Variants of a minibinder against a HicB-like antitoxin

The target is the HicB-like antitoxin of toxin-antitoxin system domain-containing protein from the Parcubacteria group.

Target sequence: MKKTYHIKTKYGTFGVIIWYDRADKAYLVRVPSLDNAATFGSSLADAKRMAADLIELLCVVAFDKGKIVIDDERRVFGRSKFARTTGVAELIA

Starting binder sequence: MPSRPRFVLVEKHVDGEFLNAVLFANERPAAGIGPPIREGDRLRLRMVVFAPDGRLHPFEISVPASELEPALERLEAIARAIARR

Modelled complex:
Amino acid sequence: MKKTYHIKTKYGTFGVIIWYDRADKAYLVRVPSLDNAATFGSSLADAKRMAADLIELLCVVAFDKGKIVIDDERRVFGRSKFARTTGVAELIA
Amino acid sequence: MPSRPRFVLVEKHVDGEFLNAVLFANERPAAGIGPPIREGDRLRLRMVVFAPDGRLHPFEISVPASELEPALERLEAIARAIARR
């Protein structure tokens, strides 16, 4: 059964979907907000660690491309938030 | 035939040691290689490829620690082959 977990990273909190796949004998992971990127682990705890590492790398890539990211806690850096700041969002979605 | 995907592999290293990588196809993630797990003198490498049909393809291999770079090249080749389909 697929369940949603919230993974805290240095770039924000992201919802991930984790389920055990009997055919692959692994805990598969999807990160919907980051283009459904995927990973897996040998246990639920391992899958959560793999997810955190994946998310952090994807965020670094986005920042290197000059993009912003909005995390799953709806920390949105919209136009009104940036009207009083000098920079792009430090958070990820 | 549409144009072939443009692939870019982005690796992350911490203190000179490989940590993880993501393969991008046309700027979208198509495969991820997670942190190696040390098991004695060997490394366990784990990868997931996101096939165009929406299926996930997990791979796990064990290689001598000295063969990390050739192993990563093989994993990338597998990921590219699957992602092109």
């Amino acid at each position: 059964m697929k369940k949603t977990y919230h993974i805290k990273t240095k770039y924000g909190t992201f919802g991930v979907i984790i389920w055990y796949d009997r055919a692959d004998k692994a805990y598969l992971v999807r990160v919907p907000s980051l283009d459904n990127a995927a990973t897996f682990g040998s246990s639920l705890a391992d899958a959560k660690r793999m997810a955190a590492d994946l998310i952090e790398l994807l965020c670094v890539v986005a920042f290197d491309k000059g993009k912003i990211v909005i995390d799953d806690e709806r920390r949105v850096f919209g136009r009104s938030k940036f009207a009083r700041t000098t920079g792009v969002a430090e958070l990820i979605a | 035939m549409p144009s072939r995907p443009r692939f870019v592999l982005v690796e992350k290293h911490v203190d000179g040691e490989f940590l993880n990588a993501v393969l991008f196809a046309n700027e979208r993630p198509a495969a991820g290689i997670g942190p190696p797990i040390r098991e004695g003198d060997r490394l366990r490498l784990r990868m997931v490829v996101f096939a165009p049909d929406g299926r996930l393809h997990p791979f796990e291999i064990s290689v001598p620690a000295s063969e990390l770079e050739p192993a990563l090249e093989r994993l990338e080749a597998i990921a590219r082959a699957i992602a092109r389909r």

All structures and binding outcomes described here are computational predictions, not measurements.

1. What does V48L, in strand 5 of the binder, do to the starting design? It is predicted to impair binding severely. In the parent, V48 rests against A38, T39 and F40 on a target strand, whereas the mutant cannot be placed reliably on the target. Leucine is also hydrophobic, but it is longer and lacks the β-branching that suits valine to a strand, so the trouble is probably one of shape. The starting design remains the parent.

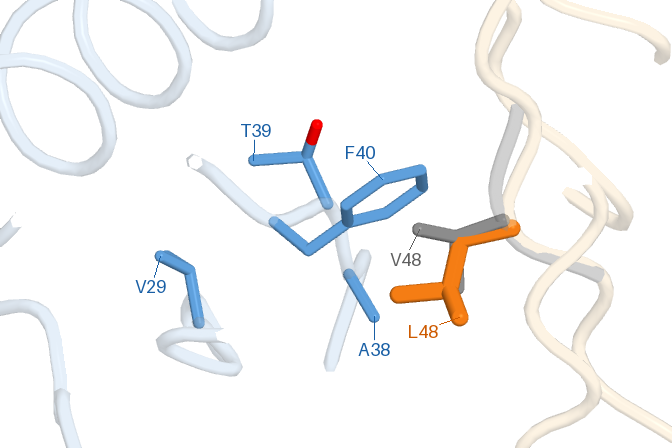
Close-up of V48L, with the old side chain in gray, the new one in orange and target residues V29, A38, T39 and F40 in blue. Only one of the repeated predictions is pictured each time, with dashes for its possible hydrogen bonds; the discussion ignores those that don't recur across predictions.

2. How does N20A, in binder strand 2, fare? This edit is expected to hurt a great deal. The parent's N20 forms a hydrogen bond to the backbone of target D53 and lies against target L57, both helical residues. Alanine's methyl group cannot make that bond, and no dependable binding arrangement emerges for the mutant. The asparagine may help fix the binder's position along the helix, and it stays.

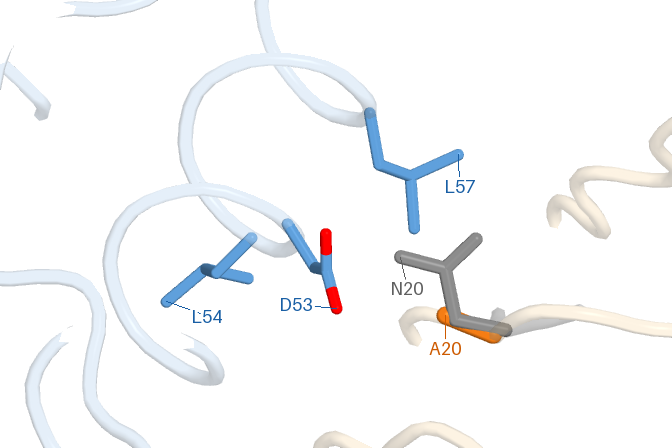
Close-up of N20A with target residues D53, L54 and L57.

3. What follows from R28N in binder strand 3? Binding is predicted to be greatly impaired. R28 only grazes D35 in a target loop, yet the mutant's position on the target becomes uncertain. Arginine's reach and positive charge could matter near that aspartate, but so faint a contact does not explain the size of the loss. The parent keeps R28.

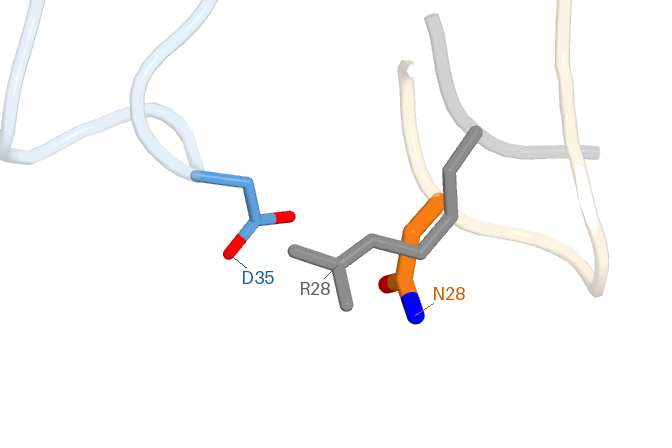
Close-up of R28N with target residue D35.

4. What is the effect of G34Q, in a binder loop? It is predicted to improve binding. G34 hardly reaches target M50, while Q34 hydrogen-bonds to target T39 and the backbone of target F40, and nestles against F40 and M50. Elsewhere, binder R28 gains a salt bridge to target D35. Glutamine seems to fill unused space between the target's strand and helix while finding partners for its amide. This mutant becomes the parent.

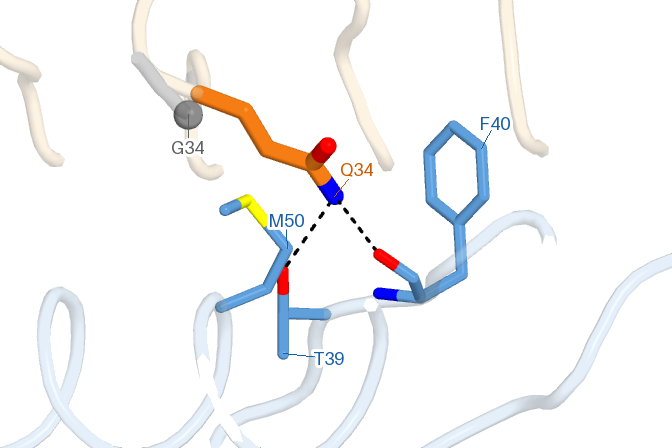
Close-up of G34Q with target residues T39, F40 and M50.

5. How does V48L behave with G34Q in place? Once more, it is expected to hurt badly. V48 in this parent sits against target T39 and F40, and leucine again leaves the complex poorly defined. The same result in two backgrounds suggests that this spot on the target strand prefers the more compact side chain. V48 is retained.

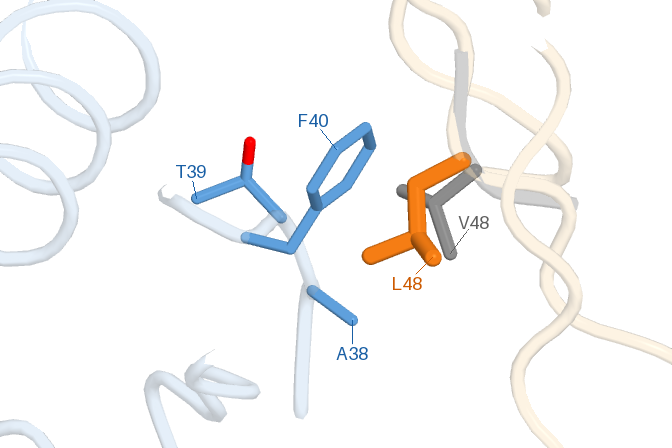
Close-up of V48L with target residues A38, T39 and F40.

6. What happens with A21I, in binder strand 2? The edit is predicted to impair binding sharply. A21 makes only a glancing contact with target L57, and the mutant has no trustworthy placement from which to read new contacts. The bulkier isoleucine might crowd the interface or disturb the binder's own fold, but the contacts leave the cause open. The parent is unchanged.

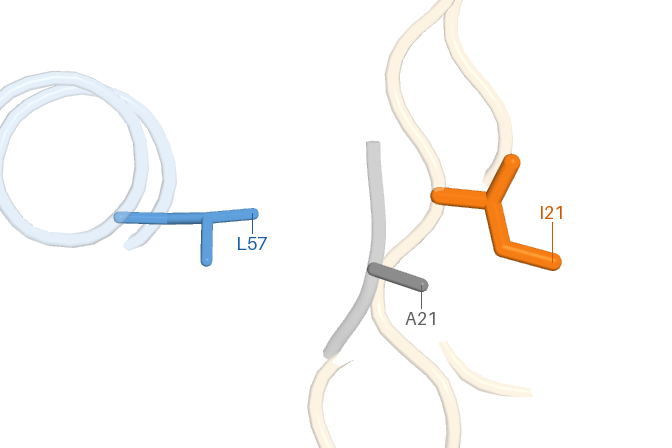
Close-up of A21I with target residue L57.

7. How does the design respond to R46V in binder strand 5? The substitution is expected to hurt greatly. R46 lies along target F40 and forms a salt bridge with target D46, a double role suited to a long side chain with a charged tip. Valine has neither the length nor the charge, and the mutant finds no convincing fit. Both contacts may matter, although this edit cannot separate them. R46 stays.

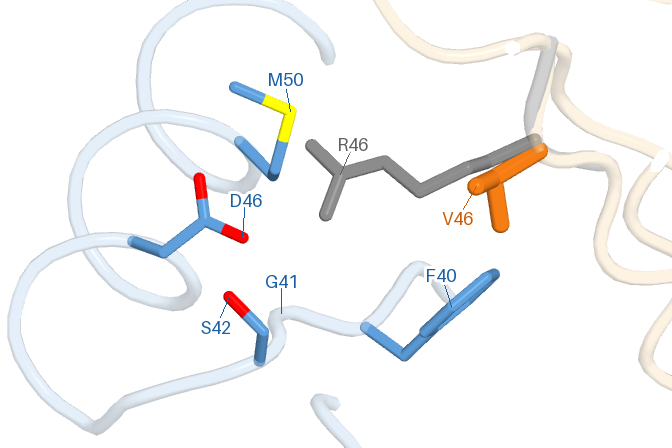
Close-up of R46V, with the mutant laid onto the parent's pose, showing target residues F40, G41, S42, D46 and M50.

8. What does L56D, in binder strand 6, do? It is predicted to impair binding heavily. L56 occupies a patch formed by target W19, L28, R30 and A38, and with aspartate there the binder's placement is unresolved. Although target R30 might seem a partner for an acid, the rest of the patch is largely nonpolar. Losing leucine's packing and burying a charge probably outweigh any attraction, and the edit is dropped.

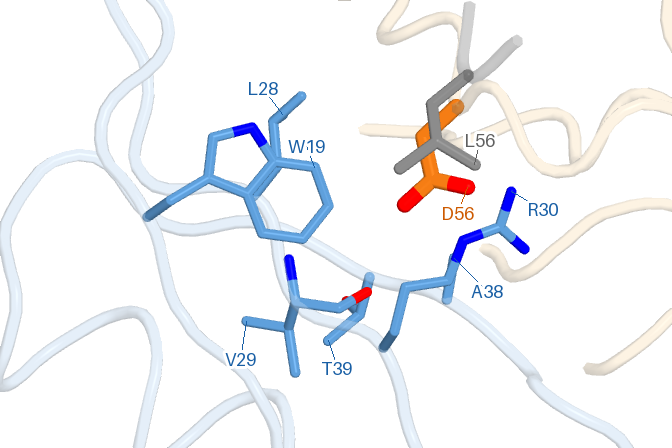
Close-up of L56D, with the mutant laid onto the parent's pose, showing target residues W19, L28, V29, R30, A38 and T39.

9. What comes of L19K, in binder strand 2? This edit is expected to help. L19 has no consistent contact with the target, whereas K19 forms a salt bridge with target D53. The gain likely comes from giving an idle position a charge that complements the helix. The binder now engages target D53 through both its side chain and its backbone, and the parent becomes G34Q+L19K.

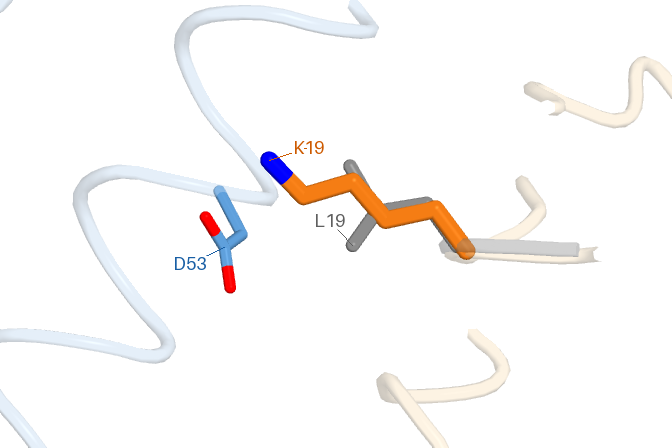
Close-up of L19K with target residue D53.

10. How does K12Y, in binder strand 1, compare with the parent? Binding is predicted to be severely impaired. K12 leans on target L57, but the tyrosine mutant yields no reliable complex. A rigid aromatic ring may not fit where a slender, flexible lysine does, and the edit also removes a positive charge near target E56. The parent keeps K12.

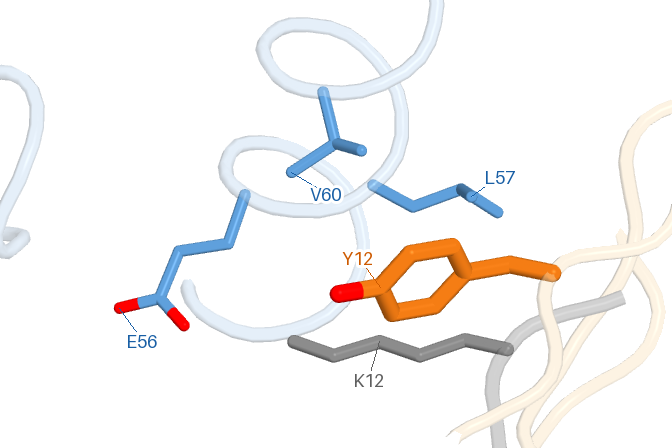
Close-up of K12Y with target residues E56, L57 and V60.

11. What is the result of P58I in binder strand 6? Predicted binding is essentially unchanged. Isoleucine touches target D24 and F40, just as proline does, while nearby binder L56 loses its contact with target W19. The position appears to accept either nonpolar side chain, with no evident advantage from the larger one. The edit is not carried forward.

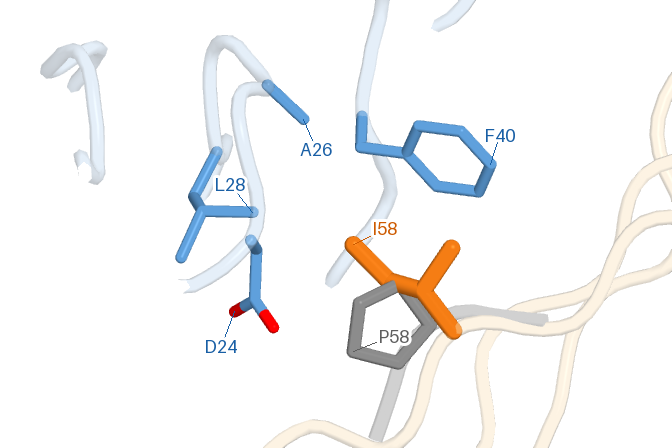
Close-up of P58I with target residues D24, A26, L28 and F40.

12. How does V22F, in binder strand 2, turn out? It is expected to hurt a great deal. V22 fits against L57 and L58 on the target helix, while the mutant has no well-defined place on the target. Phenylalanine matches the hydrophobic character of those leucines, so its much greater bulk is the likelier problem, perhaps holding strand and helix apart. V22 remains.

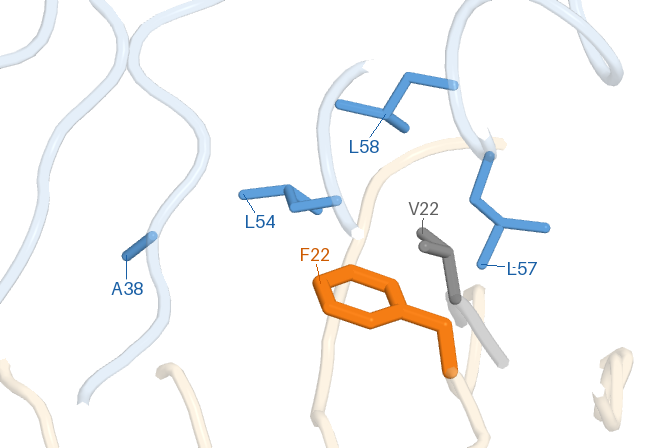
Close-up of V22F with target residues A38, L54, L57 and L58.

13. What does N20Y do in binder strand 2? This edit is predicted to impair binding drastically. The parent's N20 hydrogen-bonds to the backbone of target D53, and with tyrosine the bound arrangement is uncertain. Tyrosine can form hydrogen bonds too, but its hydroxyl lies much farther out. Together with N20A, this suggests that the site calls for a polar group at about asparagine's reach, and N20 is kept.

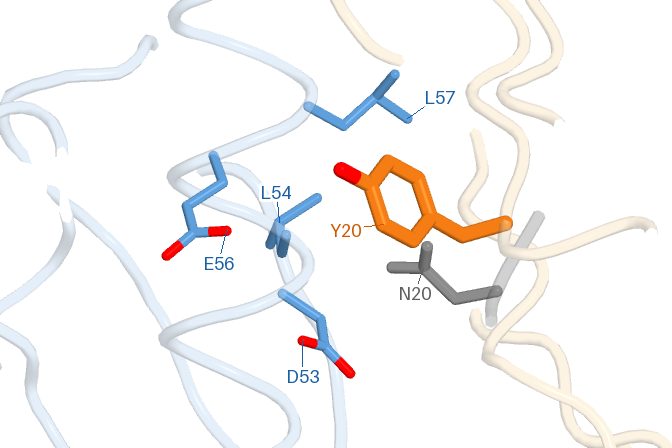
Close-up of N20Y with target residues D53, L54, E56 and L57.

14. What is the effect of K19R, in binder strand 2? It is expected to hurt. Arginine forms a salt bridge with target D53 as lysine does, so the contacts do not account for the difference. Lysine's smaller charged tip may suit the local geometry better. Keeping a charge and its partner does not guarantee the same predicted binding, and K19 stays in the parent.

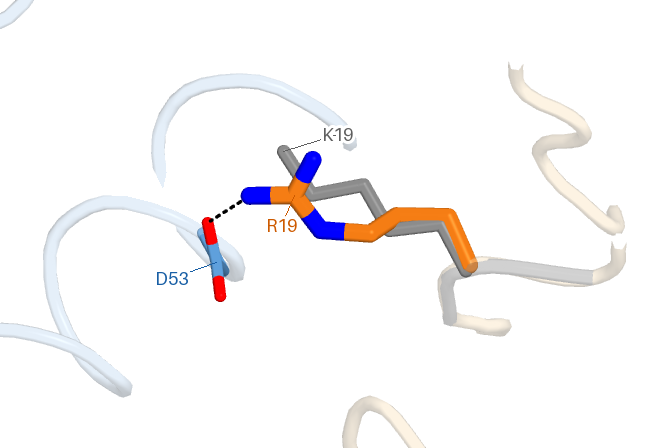
Close-up of K19R with target residue D53.

15. How does L56E, in binder strand 6, fare? Binding is predicted to be greatly impaired. The parent's L56 is seated among target W19, L28, R30 and A38, whereas the mutant cannot be positioned with any certainty. Glutamate reaches farther than aspartate yet also brings a large loss, which points to charge and lost hydrophobic packing more than to length. L56 is retained.

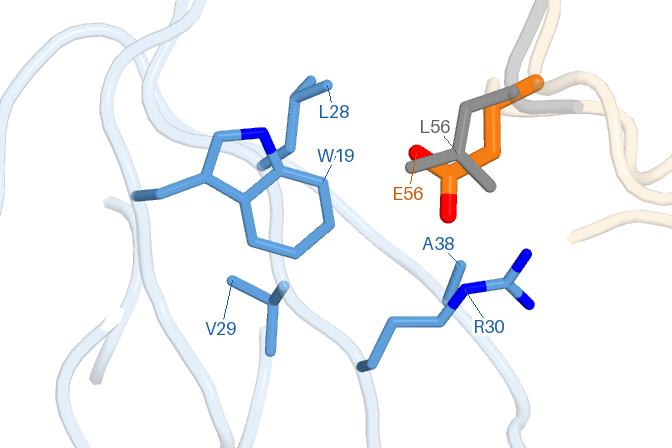
Close-up of L56E, with the mutant laid onto the parent's pose, showing target residues W19, L28, V29, R30 and A38.

16. What happens with G32H, in binder strand 3? The edit is predicted to improve binding. G32 makes no lasting contact with the target, while H32 hydrogen-bonds to target T39 and presses against target T39 and L54. Histidine offers polar nitrogens on a flat ring, which plausibly suits a site where a threonine hydroxyl lies near a leucine. The edit is carried forward.

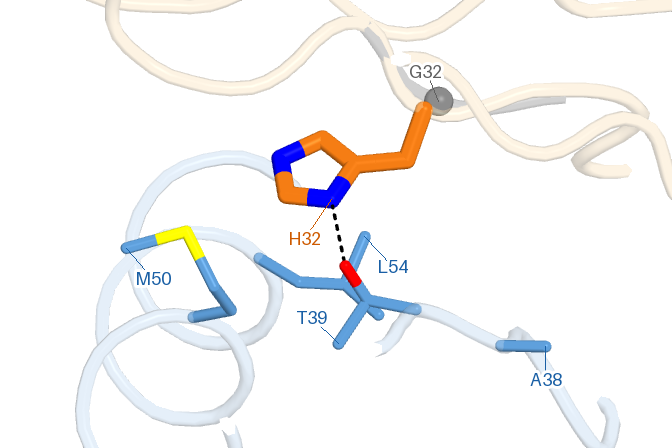
Close-up of G32H with target residues A38, T39, M50 and L54.

The best design of the series is L19K+G32H+Q34's parent edit G34Q, that is, L19K+G32H+G34Q, and it is predicted to bind far better than the starting design, with a confidently modelled interface.

Its sequence: MPSRPRFVLVEKHVDGEFKNAVLFANERPAAHIQPPIREGDRLRLRMVVFAPDGRLHPFEISVPASELEPALERLEAIARAIARR

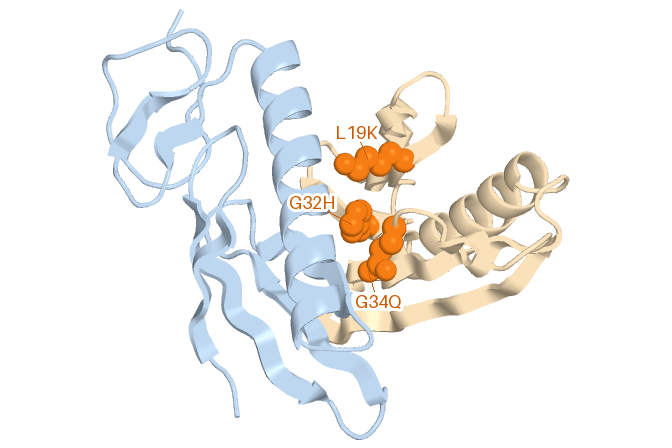
The whole final complex, with the target in pale blue, the binder in pale orange and the side chains that differ from the start as orange spheres.

The predictions favor a binder that covers both the target strand around A38 to F40 and the helical surface from D46 to V61 with closely fitted nonpolar side chains. Binder V48 and F50 lie on that strand, and binder V10, V22 and F24 cover target L57, L58 and V61. Compact valines are preferred at binder positions 22 and 48, and hydrophobic leucine at 56 against target W19, L28, R30 and A38. Binder position 58 accepts proline or isoleucine.

Around this packing, the predictions favor polar groups of suitable reach. Binder N20 bonds to the backbone of target D53, and binder H32 and Q34 replace glycines to bond with target T39 while adding packing of their own. Positive side chains meet the target's acids: in the best design, binder K12, K19, R28 and R46 pair with target E56, D53, D35 and D46 respectively, although K12 also lies near the like charge of target K10.

On the binder, the predictions disfavor extra bulk at positions 21, 22 and 48, an acid at 56, alanine or tyrosine at 20, and the uncharged replacements tried at 12, 28 and 46. Even conservative exchanges such as V48L and K19R are expected to hurt, so shape appears to matter alongside chemical class.